# Side-chain swaps in an antibody Fv against an Acinetobacter DUF2237 protein

The Fv covered a surface of helices and loops on a DUF2237 domain-containing protein from Acinetobacter, where aromatic and aliphatic side chains lay among charged and polar ones. All structures and binding effects described here, however plausible, were computed rather than measured.

Target sequence: MSIHPDPAINRLNVLGEPLSSCCFDPITGYFRNGFCHTATTDLGQHTVCAQMTSEFLSFSQKTGNDLITPLPEVGFPGLKPGDFWCICVTRWVEAYQEGFAPPVKVQACHQAMLSYVPLDVIMEYAV

Starting Fv: VH: EVQLQQSGAELVKPGASVKLSCKASGYNFTGYQNYWVKQRPGQGPEWIGEILHFLILKKFNEKFKSKATLTVDKSSSTAYIQLSSLTSEDSAVYYCSSKYLSRRGGIYKEYWGQGTTLTVSS VL: DVVMTQTPKFLLVSAGDRVTITCKASQSVEDLVAWYQQKPGQSPKLLIYYASNRMTGVPDRFTGSGYGTDFTFTISAVQAEDLAVYFCQQFDILSRTFGGGTKLEIK

Predicted structure:
């Protein structure tokens, strides 16, 4: 495994400010520390602090990303509408393409999200 | 004023390739999907595929996966379709469309170009 | 792939008549259906999205309904300017499929 400097490992949000927490209850993040921190080992790029909607949860389940069903063995609680969670950027983009993208907490979205989604698009979904 | 201006009619020989363009103006091109549709006379439209301005891969109708290549040039707000290995079956009007939808936002926007007639003649 | 079977293929009606066009999807597409009008020599125009929502500026005589596999498009009192071909489209996650179209002519 290679460890080297990478923009994905900084602690900045999409606005270039210090990354804010996403959610502690349920506790989220690739590192389960409440932040949408990322690393080169985070292949899914869990950089998007999204507020769950029933539409997004249903879409995600239909497309093979079941966010509803709890997986206690890996500490995944199952999500409900209104919950905040650090989701994979590609899953957010997939939902966006179909009109199901959830709103995001912009201050809690990691700067690495900008490699996939322009800031003006992100800001249209600010909560 | 929103406009999708498509390139002019094309007359090409079988086996050739052609690249058709669709230039957007009057709206923020970023964030819209670019659709391409084929329509032969007297028939319903066929969806070819779509590409989102800031995404690499989009969706294709399986029928057209090896026939069509979709690209976007951000700097000119122009979408392109390239059609390869042309046959008489590729003769049709080709429409571009630009679409933005957000179900929770209650937004459904859709713009169409005027169409480009492609004739493949031996 | 989802097949959209649209009926009828042709309608000849008088002004003021009620027109009903149906589309059947080969599998459930929920409410992810759009209805288009295409006048001669023109590009398609979106009238109805999400099965029942009218686009801004579309007159009230155009309505859509349905969920799952069965979808209906209605013109309650046809006018002369409604001469066109009408298409349904499904736009569920994996594909986009148009119906074969209905040519509407006015006596």

Numbering ran sequentially along each chain. Binder residues are marked VH or VL, and unmarked residues belong to the target. Each design was built from and compared with the reference, the best sequence up to that point.

## 1. VH E50K+R103N and VL E30M+I93Y

VH E50 sat near the like-charged E98, while VH R103 packed on F100 and made a backbone hydrogen bond with G99. VL E30 grazed K62, and VL I93 rested against F59 and K62. Together, the swaps appeared highly detrimental to predicted binding. No reliable pose emerged, leaving the cause unresolved.

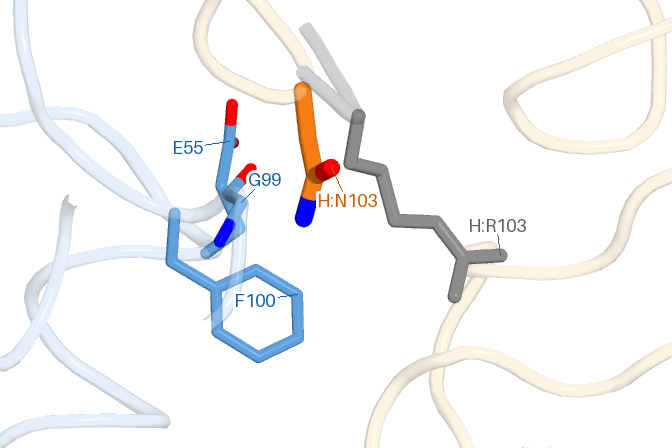
VH R103N near E55, G99 and F100, with the old side chain gray, the new one orange and target residues blue. Only one of the repeated predictions is pictured each time, with dashes for its possible hydrogen bonds; some don't hold up in repeat predictions, and the text doesn't count them.

## 2. VH Y100K

In CDR-H3, VH Y100 packed on Y96 and hydrogen-bonded to Y125. With lysine there, predicted binding went up, and this design became the reference. A salt bridge to E124 replaced those contacts, probably outweighing both their loss and that of VH L101 packing on E98 and G99.

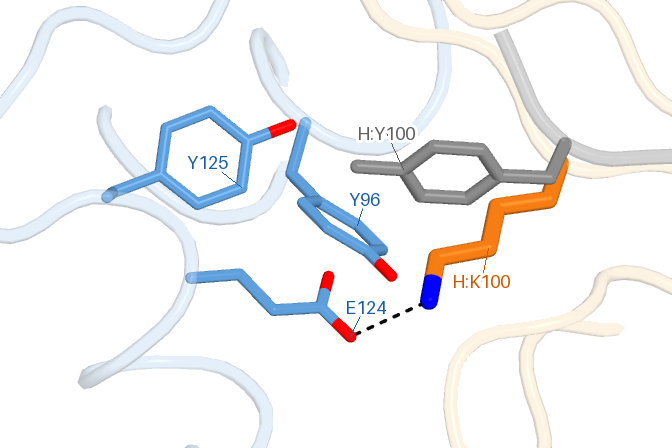
VH Y100K with Y96, E124 and Y125.

## 3. VL R96E

VL R96, in CDR-L3, formed a salt bridge with E98. The model suggested that reversing its charge left affinity far lower than before. The glutamate lay close to E98, likely turning attraction into repulsion. New contacts from VH E50 to Q97 and VL L32 to F100 did not compensate.

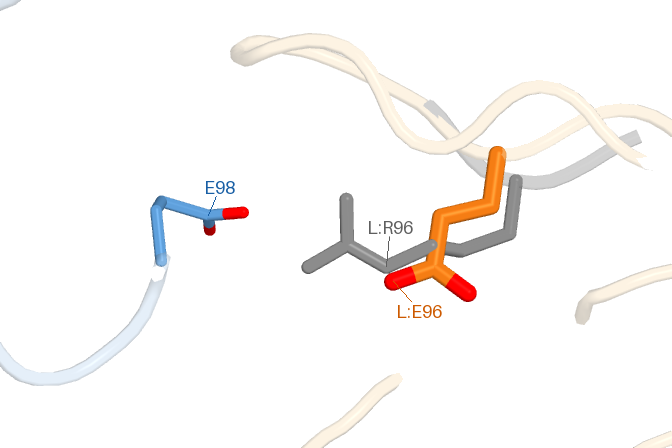
VL R96E beside E98.

## 4. VL I93W

VL I93 lay against F59, K62 and T63. Tryptophan appeared inconsequential for predicted binding and was not kept. The ring retained those contacts and reached E98, and VH L101 regained its packing, but the salt bridge from VL D92 to K62 disappeared. Gains and losses may have cancelled.

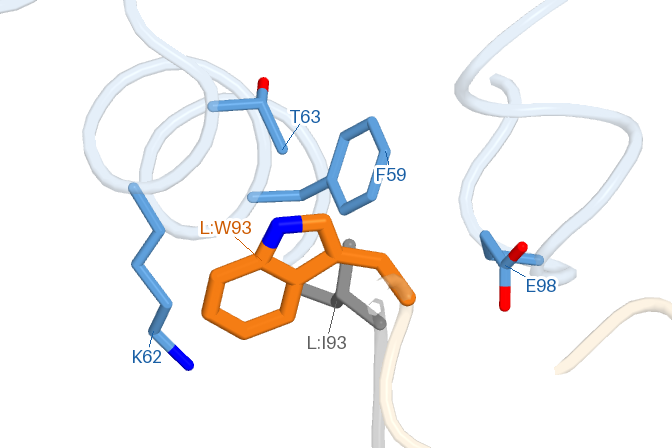
VL I93W with F59, K62, T63 and E98.

## 5. VH G31A+L52N+F54L and VL F91Y

The backbone of VH G31 hydrogen-bonded to Y96, and VH L52 packed on the same residue. VH F54 spanned Y96, Y116, V117 and P118, while VL F91 brushed E98. Predicted binding fell far below the reference. VH A31 and VL Y91 behaved like their predecessors, but VH N52 moved to Q97, and VH L54 traded Y116 and V117 for V93. Poorer coverage of this hydrophobic patch was a plausible cause, though no swap was isolated.

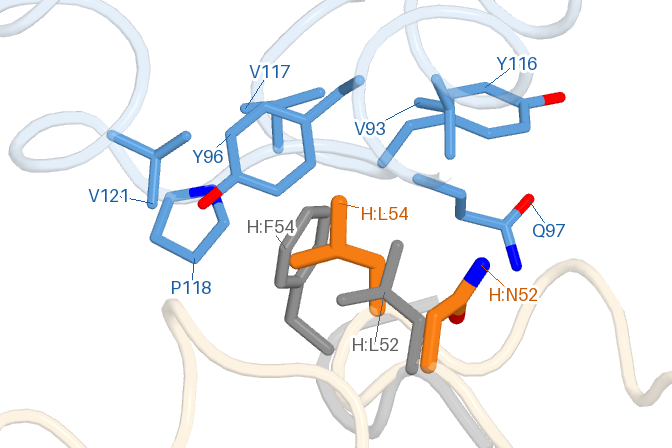
VH F54L+L52N with V93, Y96, Q97, Y116, V117, P118 and V121.

## 6. VH Q33Y and VL R96H

VH Q33 packed on Q97 and hydrogen-bonded to its side chain and backbone, while VL R96 paired with E98. The model put affinity far lower after these swaps. VH Y33 kept only the packing, and VL H96, probably uncharged, offered E98 a hydrogen bond instead of a salt bridge. VL D92 also lost its bridge to K62. Any of these polar losses could have contributed.

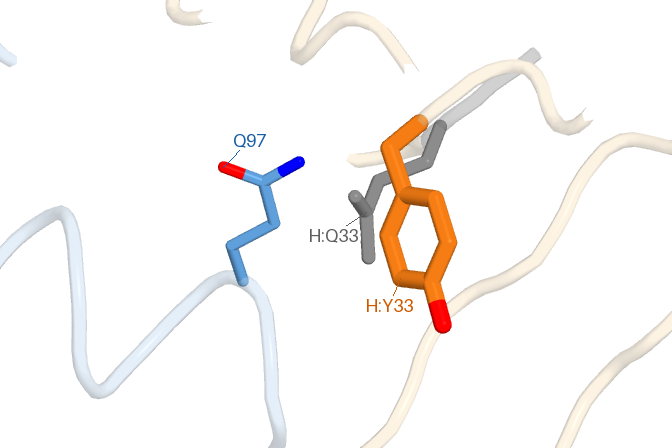
VH Q33Y beside Q97.

## 7. VL L32Y

VL L32, in CDR-L1, made only glancing contact with F100. Tyrosine appeared strongly detrimental to predicted binding. It packed on F100, while VH R104 lost contact with P103. The larger ring may have disturbed CDR-H3, but the contacts did not explain so large a drop.

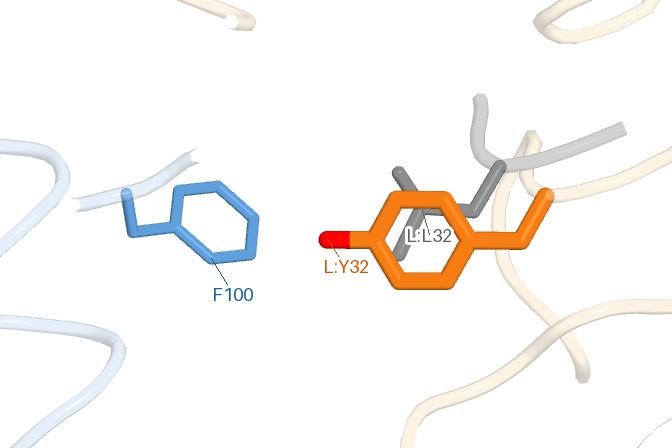
VL L32Y beside F100.

## 8. VH L101R+R104Y

VH L101 skimmed Y96 through G99 and Y125, and VH R104 packed on T53 and P103. Predicted binding rose, making this design the reference. VH R101 packed on E98, formed a salt bridge with it and hydrogen-bonded to its backbone. VH Y104 stayed on P103, and new packing joined VH S102 to Y125, VH R103 to E55 and VL L32 to F100. Closer engagement of the acidic E98 was a likely contributor, although the swaps were not separated.

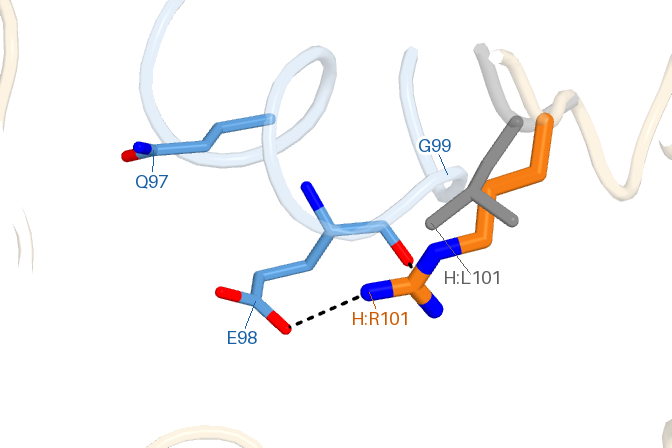
VH L101R with Q97, E98 and G99.

## 9. VH S102R and VL R96K

VH S102 packed on and hydrogen-bonded to Y125, and VL R96 bridged to E98. The model suggested that the pair left affinity where it was, so the reference stood. VL K96 preserved the salt bridge. VH R102 still packed on Y125 but bonded to the E124 backbone instead, apparently an even exchange.

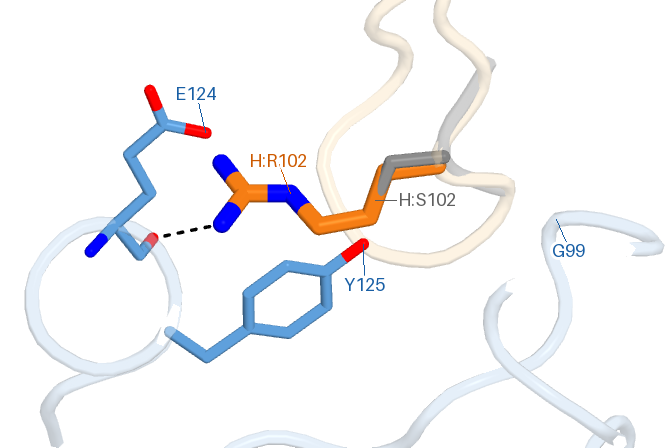
VH S102R with G99, E124 and Y125.

## 10. VH S102T+Y104I

VH S102 contacted Y125, and VH Y104 lay on P103. These swaps appeared detrimental to predicted binding. VH T102 kept the serine's contacts, but VH I104 shifted to T53, and VH R103 came away from E55. Aromatic rings often stack well on proline, so losing that arrangement may have mattered.

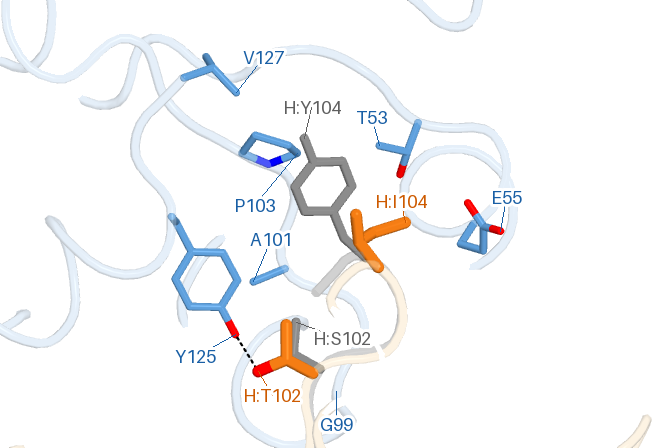
VH Y104I+S102T with T53, E55, G99, A101, P103, Y125 and V127.

## 11. VH Q33N+N34S+L57R and VL I93Y

VH Q33 hydrogen-bonded to Q97, VH L57 packed against it, and VH N34 had no stable target contact. VL I93 touched F59 and K62. Predicted binding went up, and all the swaps entered the reference. VH N33 kept a bond to Q97, while VH S34 remained out of contact. VH R57 packed on E94 and Q97 and hydrogen-bonded to Q97, and VL Y93 extended to T63 and E98. Both broader footprints may have helped, but neither could be credited alone.

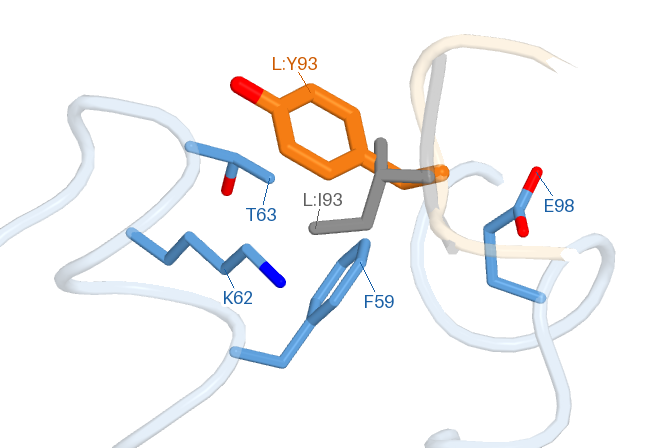
VL I93Y with F59, K62, T63 and E98.

## 12. VL R96K

VL R96 still formed its salt bridge with E98. The model suggested that lysine, now the only swap, left affinity about the same, and arginine was retained. The bridge persisted, and VH R57 gained one with E94. Positive charge therefore seemed more important here than the exact side chain.

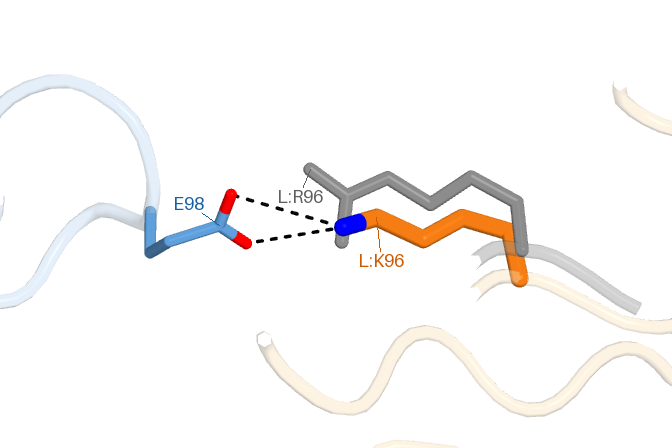
VL R96K beside E98.

## 13. VH G31T and VL Y93P

VH G31 bonded through its backbone to Y96, and VL Y93 covered F59, K62, T63 and E98. The pair appeared detrimental to predicted binding. VH T31 kept the bond and reached V121, but VH T30 left P118 and VH F54 left Y116. VL P93 no longer touched K62 or T63. Thinner packing at either site could have accounted for the decline.

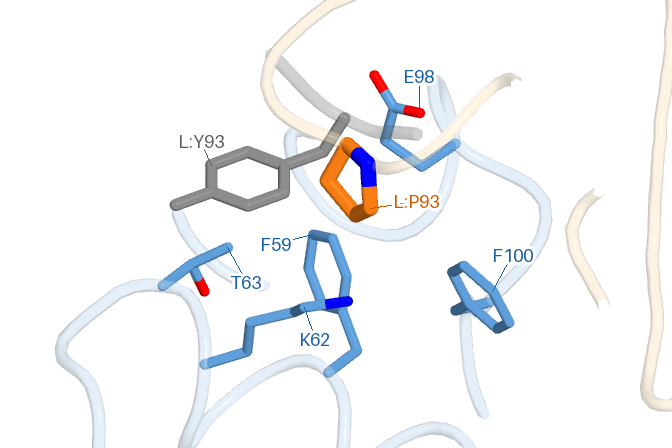
VL Y93P with F59, K62, T63, E98 and F100.

## 14. VH K59L+S102G

VH K59 packed on Q97 and formed a salt bridge with E98, while VH S102 hydrogen-bonded to Y125. Predicted binding went down against the reference. VH L59 kept only the packing, and VH G102 merely grazed G99 and Y125. The lost polar bonds probably outweighed new ones from VL Y93 to E94 and VL L94 to E98.

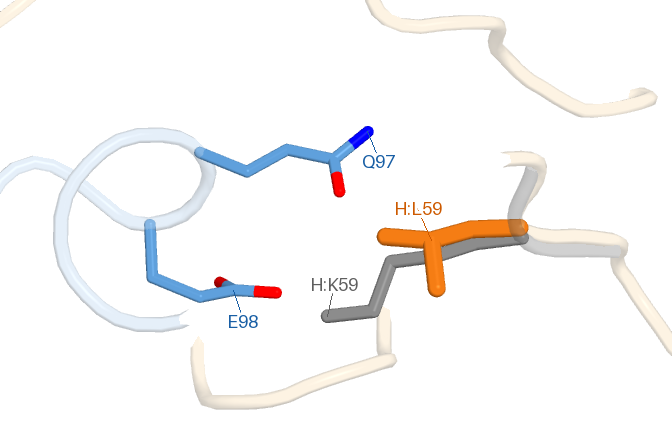
VH K59L with Q97 and E98.

## 15. VH L52K and VL E30W+D92A+R96P

VH L52 packed on Y96 and Q97, and VL E30 brushed K62. VL D92 and VL R96 formed salt bridges with K62 and E98, respectively. The model suggested that these swaps left affinity far lower than before. It found no dependable pose, so new contacts could not be assigned. Removing the bridging charges and placing lysine at a hydrophobic contact were both plausible causes.

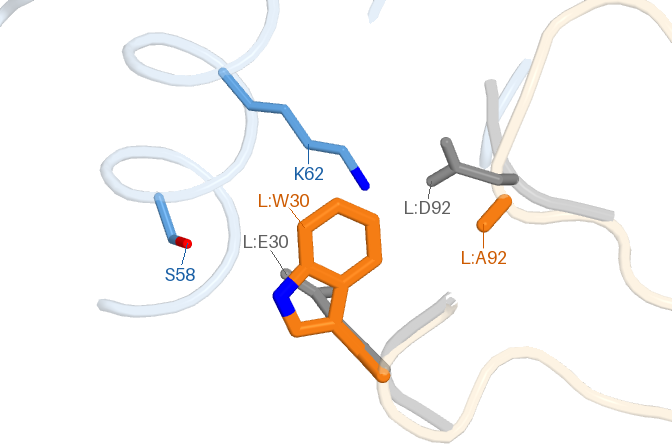
VL E30W+D92A, overlaid on the reference pose, with S58 and K62.

## The final design

Design 11 was the best overall, carrying VH Q33N+N34S+L57R+Y100K+L101R+R104Y and VL I93Y. Its interface was modelled with confidence, and its predicted binding was far better than that of the starting Fv.

Final Fv: VH: EVQLQQSGAELVKPGASVKLSCKASGYNFTGYNSYWVKQRPGQGPEWIGEILHFLIRKKFNEKFKSKATLTVDKSSSTAYIQLSSLTSEDSAVYYCSSKKRSRYGGIYKEYWGQGTTLTVSS VL: DVVMTQTPKFLLVSAGDRVTITCKASQSVEDLVAWYQQKPGQSPKLLIYYASNRMTGVPDRFTGSGYGTDFTFTISAVQAEDLAVYFCQQFDYLSRTFGGGTKLEIK

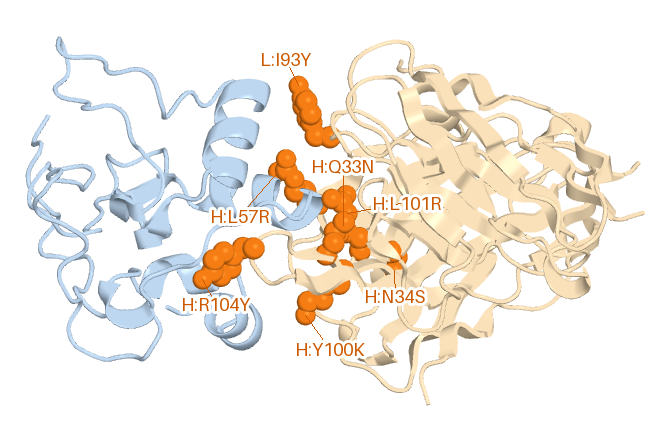
The final complex, with the target pale blue, the binder pale orange and side chains that differ from the start as orange spheres.

## What the predictions favored

The predictions favored positive charge facing the target's glutamates. VH K59, VH R101 and VL R96 converged on E98, with lysine serving equally well at VL 96, and VH K100 paired with E124. Conversely, the acidic VL D92 complemented K62. Hydrogen-bonding side chains at VH 33 and VH 57 suited Q97, as did serine at VH 102 for Y125.

The better designs also kept VH L52 and VH F54 on the hydrophobic patch around Y96, and had tyrosine at VH 104 against P103 and at VL 93 across F59, K62 and T63. Most of these preferences were inferred from combined swaps.

The clearest swaps to avoid, each sharply unfavorable alone, were glutamate at VL 96 and tyrosine at VL 32. Designs that removed a positive charge facing E98, enlarged VH G31 or replaced the ring at VH 54, VH 104 or VL 93 were also predicted to bind less well, although always alongside other changes.